The target was a bacterial Knr4/Smi1-like domain-containing protein.

Target sequence: MWKEKLEILKKEMELYQEKTNSGIVDKEILKFQREVRKEFGYELPPDYLKLLKYINGFEYNGFILYQVDEYLTNVTSVNQHVSEFIDTNKIWYEIEENKEYIFIGDSDISFWVYSLHEKIYYELDKPVTDNIINKFKTLDELLESFFSDVLPEE

Starting minibinder sequence: SEIIELAEKLAIRLMKRLGFSDEEAEKMMKQFRLEMRLRALANAKRGGYYYDYDDDDDDEKYIRYLFMFLIKVAEYNKKRKRKEEKEQKQ

Here is the predicted structure of the unmutated complex.
Amino acid sequence: MWKEKLEILKKEMELYQEKTNSGIVDKEILKFQREVRKEFGYELPPDYLKLLKYINGFEYNGFILYQVDEYLTNVTSVNQHVSEFIDTNKIWYEIEENKEYIFIGDSDISFWVYSLHEKIYYELDKPVTDNIINKFKTLDELLESFFSDVLPEE
Amino acid sequence: SEIIELAEKLAIRLMKRLGFSDEEAEKMMKQFRLEMRLRALANAKRGGYYYDYDDDDDDEKYIRYLFMFLIKVAEYNKKRKRKEEKEQKQ
Repeated sequence: MWKEKLEILKKEMELYQEKTNSGIVDKEILKFQREVRKEFGYELPPDYLKLLKYINGFEYNGFILYQVDEYLTNVTSVNQHVSEFIDTNKIWYEIEENKEYIFIGDSDISFWVYSLHEKIYYELDKPVTDNIINKFKTLDELLESFFSDVLPEE
Repeated sequence: SEIIELAEKLAIRLMKRLGFSDEEAEKMMKQFRLEMRLRALANAKRGGYYYDYDDDDDDEKYIRYLFMFLIKVAEYNKKRKRKEEKEQKQ
């Protein structure tokens, strides 16, 4: 399961004096969902919100899962300053074709997204969004693949 | 700067020689510029304590990232051509 891979990564990150962010609380989730609806007119999938309650963004070795934008949280300390969900999606949406997707992360070679119309998660091959690498029915499946790519195999 | 403008013009020319249309090349350049804006945003949040550097280092970094991006475009082009060959054999 991807949570086991994340725990392995947390231990590796501690060797480099790095720590992951804590999850956000229900009040902050509600505020974030309202702001996303206001900004983009869509609803975030429930499993993505569940992820954010477990871990608020992640960055390691160029692999990124976006965090809730800091102005929407009441955080007195953070371990990582990760690319913010709303700010980042606003930039991706300057290319019209990208509006088909909710971007939840990226790496040097991939976008990690949710298709609103299809209700499916994808890994897309950069530099544009027209080549699908992987298709995932659930966020858990996407995260398993994502964290497998982050983990050093050798 | 003038060297950045030249580099982008050469990048577009190279993309067209690979077989991309004007529209495709401009879209890929737009994507690259978006990625550079995101990198600048991330660096500002992490490295707000240093700033006594000359702006010339910024041009070198931009050109290095543009070269790396062109490698990705070439790889994307190879995948696109394999896909087209597969479709012709159906």

All structures and binding outcomes described here were predicted by computation, and none was measured in an assay.

## Mutant 1

Binder glutamine 31 was changed to valine, and the predicted verdict was a gain. Gln31, in helix 2, had rested against target Trp92 and Ile95. Valine kept Ile95 and exchanged Trp92 for Pro127, while binder Met28 reached target Val128. A compact nonpolar side chain probably suited this hydrophobic patch better than an amide. The mutant became the working design.

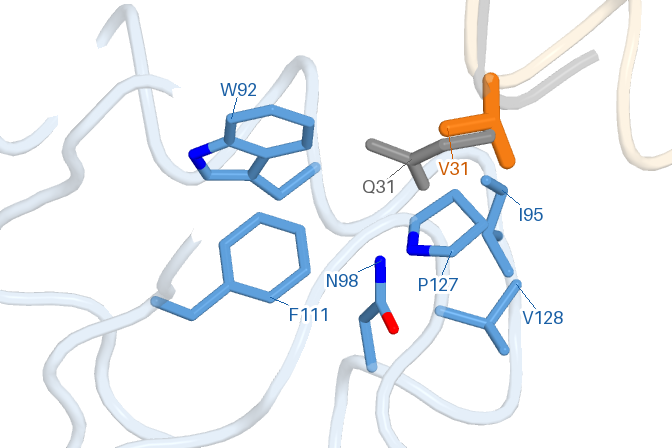
Glutamine 31 to valine near target Trp92, Ile95 and Pro127, with the old side chain gray, the new one orange and target residues blue. Only one of the repeated predictions is pictured each time, with dashes for its possible hydrogen bonds; the description keeps to bonds found in a majority of the models.

## Mutant 2

With arginine 37 changed to phenylalanine, predicted binding dropped far below that of the working design. Arg37, in binder helix 2, had formed a salt bridge with target Glu94. The ring lay against target Ile91 instead, a nonpolar contact that apparently could not replace the charge pair.

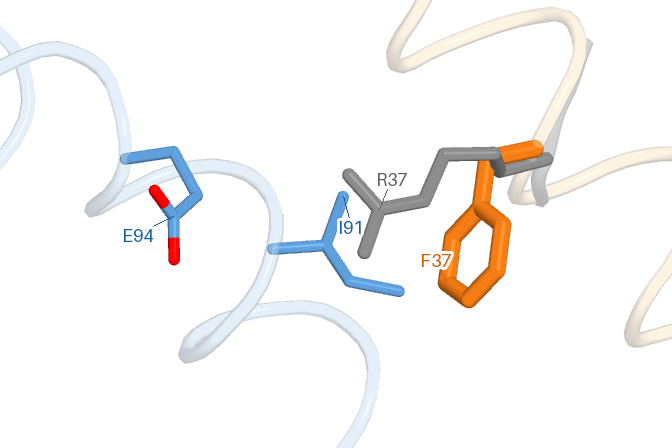
Arginine 37 to phenylalanine, with target Ile91 and Glu94.

## Mutant 3

In the mutant combining arginine 37 to glutamine with tyrosine 76 to methionine, modelled recognition of the target was much poorer than in the working design. Gln37 lost the bridge to target Glu94 and only grazed Ile91. In binder helix 3, Tyr76 had contacted target Pro127, Val128 and Asp130, hydrogen bonding to the last, whereas methionine retained only Pro127. Either loss could have contributed.

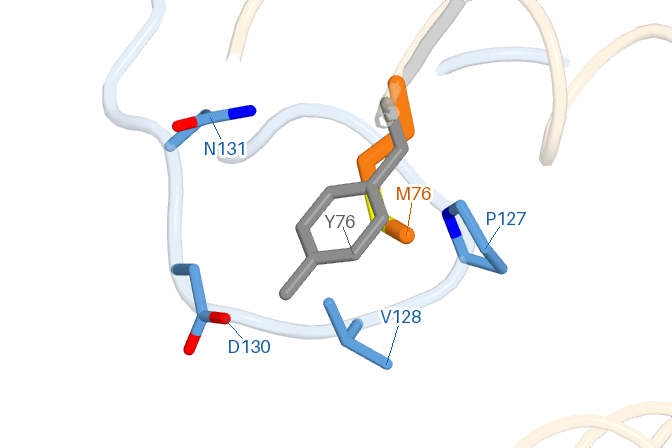
Tyrosine 76 to methionine, with target Pro127, Val128 and Asp130.

## Mutant 4

The arginine 37 to glutamate mutant looked, in the prediction, like a worse binder than the working design. Glu37 touched target Ile91 but placed a negative charge beside target Glu94, where arginine had supplied a complementary one. The contacts did not explain why this reversal cost less than phenylalanine had.

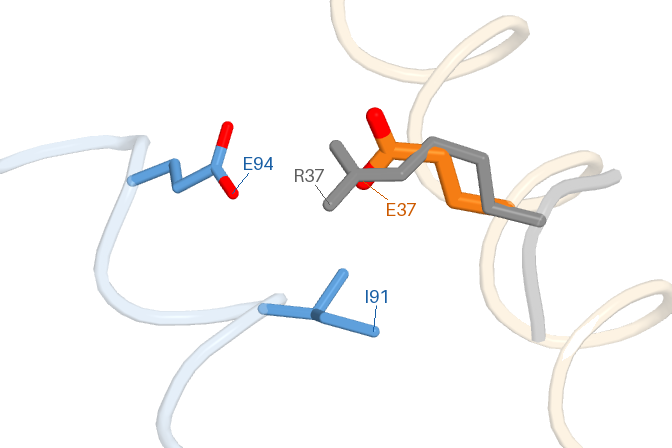
Arginine 37 to glutamate, with target Ile91 and Glu94.

## Mutant 5

For lysine 72 to histidine, the computed verdict was a large loss against the working design. Lys72, in binder helix 3, had leaned on target Ile109. Histidine kept that contact, met target Lys126, and hydrogen bonded to its backbone and to target Asp125. Elsewhere, binder Met28 lost its packing with target Val128, as did binder Tyr76 with target Asp130. The new bonds may not have compensated for removing a positive charge near an acidic surface.

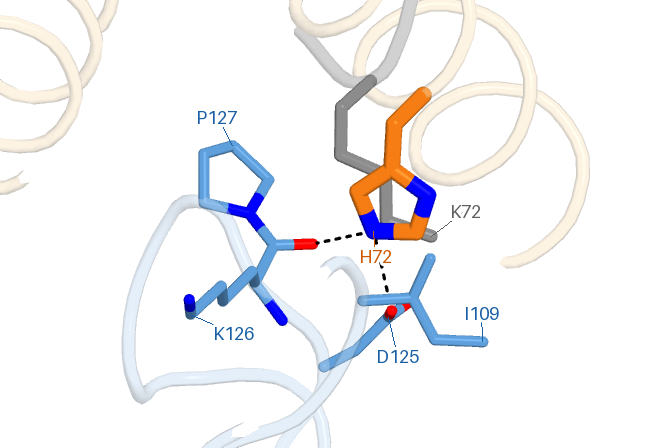
Lysine 72 to histidine, with target Ile109, Asp125 and Lys126.

## Mutant 6

Given alanine 42 to valine together with tyrosine 76 to isoleucine, predicted binding rose. In binder helix 2, Val42 settled against target Ser83, which alanine had scarcely reached. Ile76 gave up the tyrosine's contacts, including the hydrogen bond to target Asp130, and lay against target Asp125. Binder Glu35 also came near the like charges of target Asp106 and Asp108. Closer packing at position 42 may have helped, but neither mutation was tested alone. Both entered the working design.

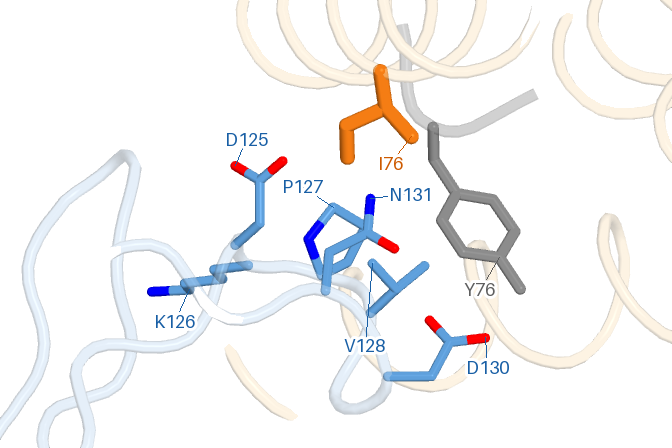
Tyrosine 76 to isoleucine, with target Asp125, Pro127, Val128 and Asp130.

## Mutant 7

With glutamate 35 to proline and lysine 45 to glutamate, expected recognition was far poorer than in the working design. Binder Glu35 had paired with target Lys126, and binder Lys45 with target Glu84 and Asp87. The mutant could not be placed reliably on the target, so its contacts were unknown. Proline could have disrupted helix 2, and Glu45 could have been repelled by the lysine's former partners.

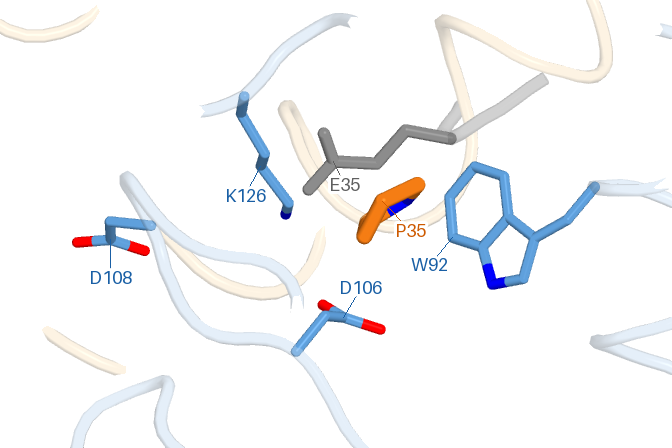
Glutamate 35 to proline, with target Trp92, Asp106, Asp108 and Lys126.

## Mutant 8

The mutant carrying lysine 27 to threonine and leucine 38 to threonine was modelled as a much worse binder than the working design. Binder Lys27 had formed a salt bridge with target Glu97, but Thr27 found no stable partner. Farther along helix 2, Thr38 kept the leucine's contacts with target Ile91 and Trp92 but lost Thr88. The missing charge pair and the smaller nonpolar surface were both plausible causes.

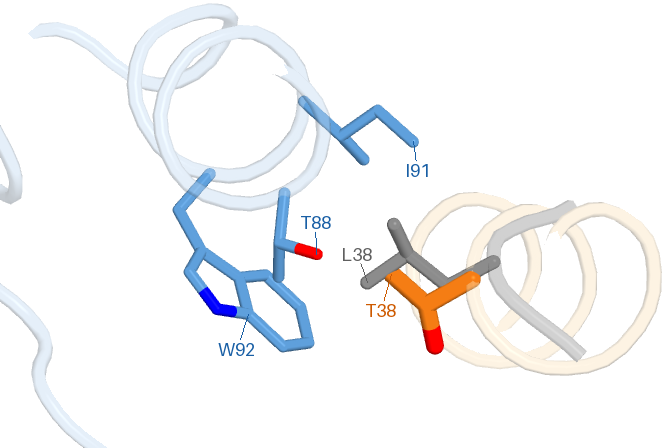
Leucine 38 to threonine, with target Thr88, Ile91 and Trp92.

## Mutant 9

Leucine 38 to lysine and leucine 41 to arginine together brought a large predicted loss. The binder sat differently on the target. Its Lys38 left target Thr88, Ile91 and Trp92 for Ile64 and a salt bridge with Asp106, while binder position 41 traded a glancing contact with target Ile91 for one with Ser83. Placing charges on this nonpolar face of helix 2 probably disfavored the original arrangement.

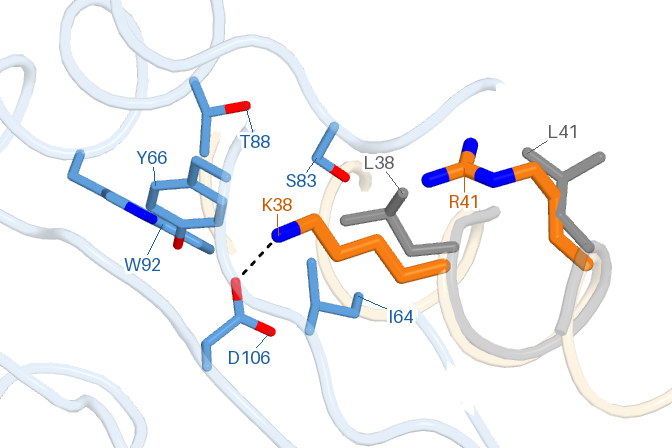
Leucine 38 to lysine and leucine 41 to arginine, with the old binder overlaid on the new pose near target Ile64, Ser83, Trp92 and Asp106.

## Mutant 10

On reverting valine 31 to glutamine, computed binding fell sharply from that of the working design. Glutamine kept the valine's contacts with target Ile95 and Pro127, and added Trp92, Phe111 and a hydrogen bond to Asn98. Binder Met28, however, lost target Val128, and binder Lys27 switched from target Glu97 to Asp130. As in the first mutant, the result suggested that an amide was costly in this hydrophobic patch despite its longer reach.

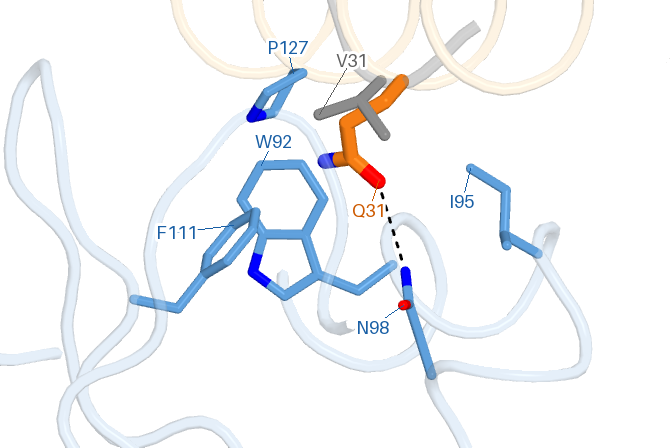
Valine 31 to glutamine, with target Trp92, Ile95, Asn98, Phe111 and Pro127.

## Mutant 11

In the lysine 30 to tyrosine mutant, predicted recognition was much weaker than in the working design. At this helix 2 position, both residues lay against target Glu94 and Ile95, but the hydrogen bond moved from the backbone of Glu94 to its side chain. Binder Met28 also lost target Val128. The backbone bond, or a positive charge near Glu94, may have been important.

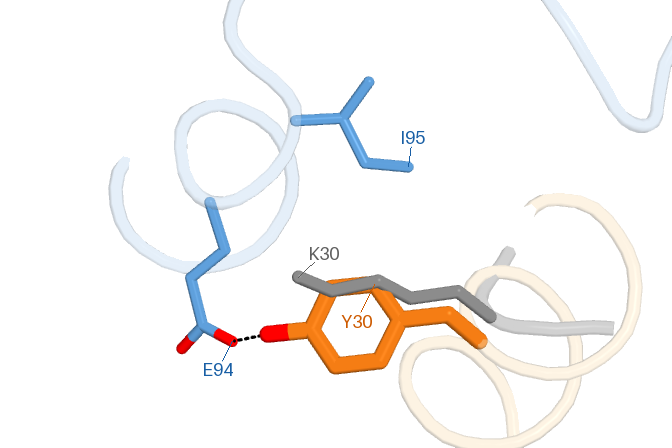
Lysine 30 to tyrosine, with target Glu94 and Ile95.

## Mutant 12

The arginine 46 to methionine mutant appeared by computation to be a worse binder than the working design. Arg46, in binder helix 2, had formed a salt bridge with target Glu59, rested on target His81 and hydrogen bonded to that residue's backbone. Methionine preserved only the packing, which suggested that the polar interactions mattered.

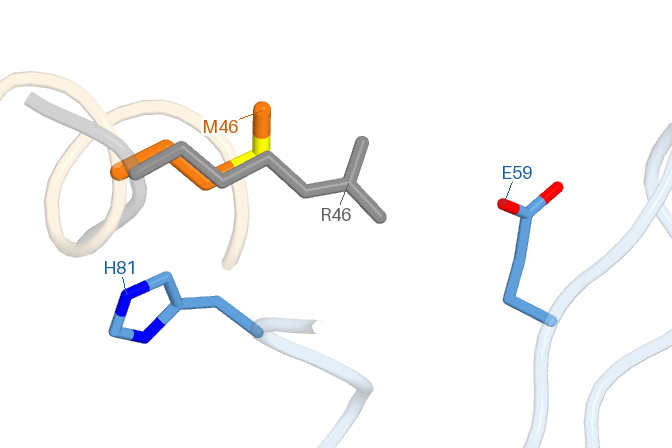
Arginine 46 to methionine, with target Glu59 and His81.

## Mutant 13

For arginine 46 to tyrosine, the modelled verdict was a large loss. Tyrosine stayed against target His81 and hydrogen bonded to target Glu70, but gave up the Glu59 bridge and the His81 backbone bond. Binder Val42 also parted from target Ser83, and binder Lys72 lost a backbone bond to target Ile109. The bulky ring may thus have disturbed the interface more widely than methionine did.

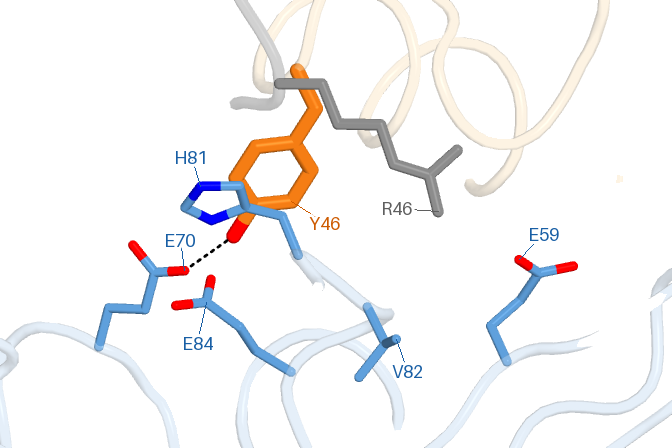
Arginine 46 to tyrosine, with target Glu59, Glu70 and His81.

## Mutant 14

With leucine 38 changed to isoleucine, expected binding rose above that of the working design. Both isomers contacted target Thr88, Ile91 and Trp92, so the contacts did not explain the gain. The different branching may have fitted this target helix more closely. The mutation was carried forward.

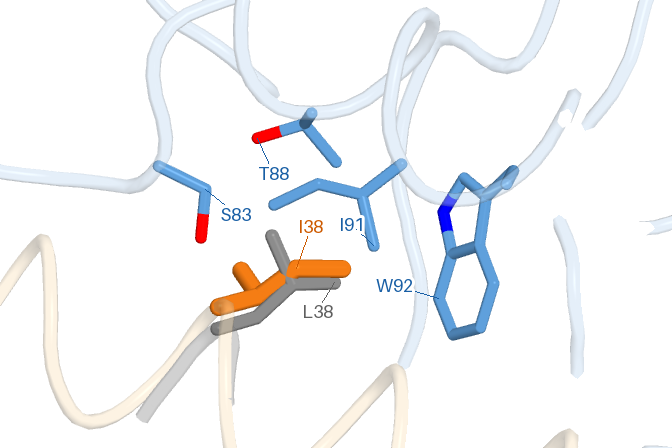
Leucine 38 to isoleucine, with target Thr88, Ile91 and Trp92.

## Mutant 15

In the mutant pairing arginine 46 to asparagine with isoleucine 76 to asparagine, computed recognition was poorer than in the working design. Asn46 kept both interactions with target His81 but lost Glu59. Asn76 replaced packing against target Asp125 with hydrogen bonds to it and to the target Lys126 backbone. Loss of the Glu59 bridge was common to every substitution at position 46, although its effect was not isolated here.

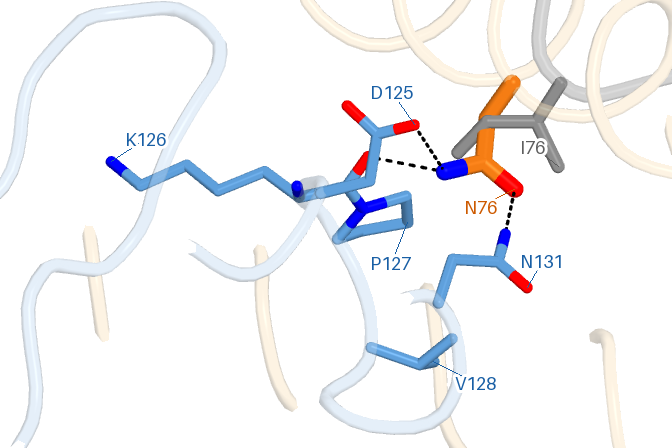
Isoleucine 76 to asparagine, with target Asp125 and Lys126.

## Mutant 16

The isoleucine 76 to valine mutant was predicted to bind about as well as the working design. Valine contacted target Val128 in place of Asp125, and binder Val73 reached target Pro127. These exchanges apparently balanced, and Ile76 was retained.

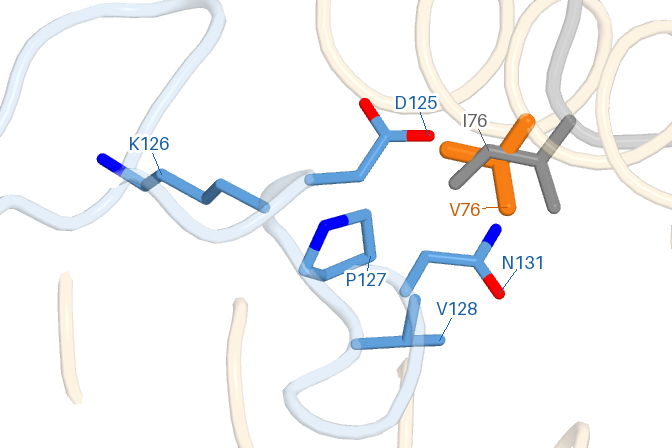
Isoleucine 76 to valine, with target Asp125, Pro127 and Val128.

## Final design and target preferences

The best design was mutant 14, which carried glutamine 31 to valine, leucine 38 to isoleucine, alanine 42 to valine and tyrosine 76 to isoleucine. Its interface was modelled with confidence, and its predicted binding was far better than that of the starting design.

Final sequence: SEIIELAEKLAIRLMKRLGFSDEEAEKMMKVFRLEMRIRALVNAKRGGYYYDYDDDDDDEKYIRYLFMFLIKVAEINKKRKRKEEKEQKQ

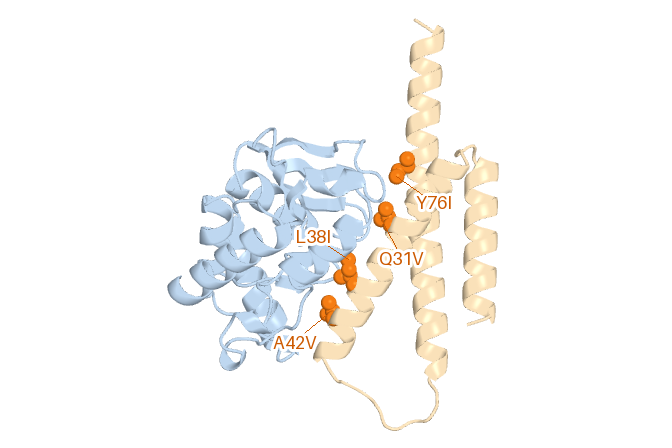
The final complex, with the target pale blue, the binder pale orange and side chains that differ from the start as orange spheres.

The predictions favored a nonpolar face on binder helix 2, with Met28, Val31, Leu34 and Ile38 covering target Thr88, Ile91, Trp92, Ile95, Pro127 and Val128. Valine at binder position 42 and isoleucine at 76 were favored as a pair, and valine served about equally at 76. Around this core, the predictions favored positive side chains facing target acids: binder Lys30 and Arg37 at Glu94, Arg46 at Glu59, and Lys72 near Asp125. Binder Lys27 and Lys45 fitted this pattern but were altered only in double mutants.

The predictions disfavored replacing those positive residues, even when new hydrogen bonds formed, and placing glutamine at position 31. On the evidence of double mutants alone, they also argued against a polar or charged residue at position 38 and proline at position 35.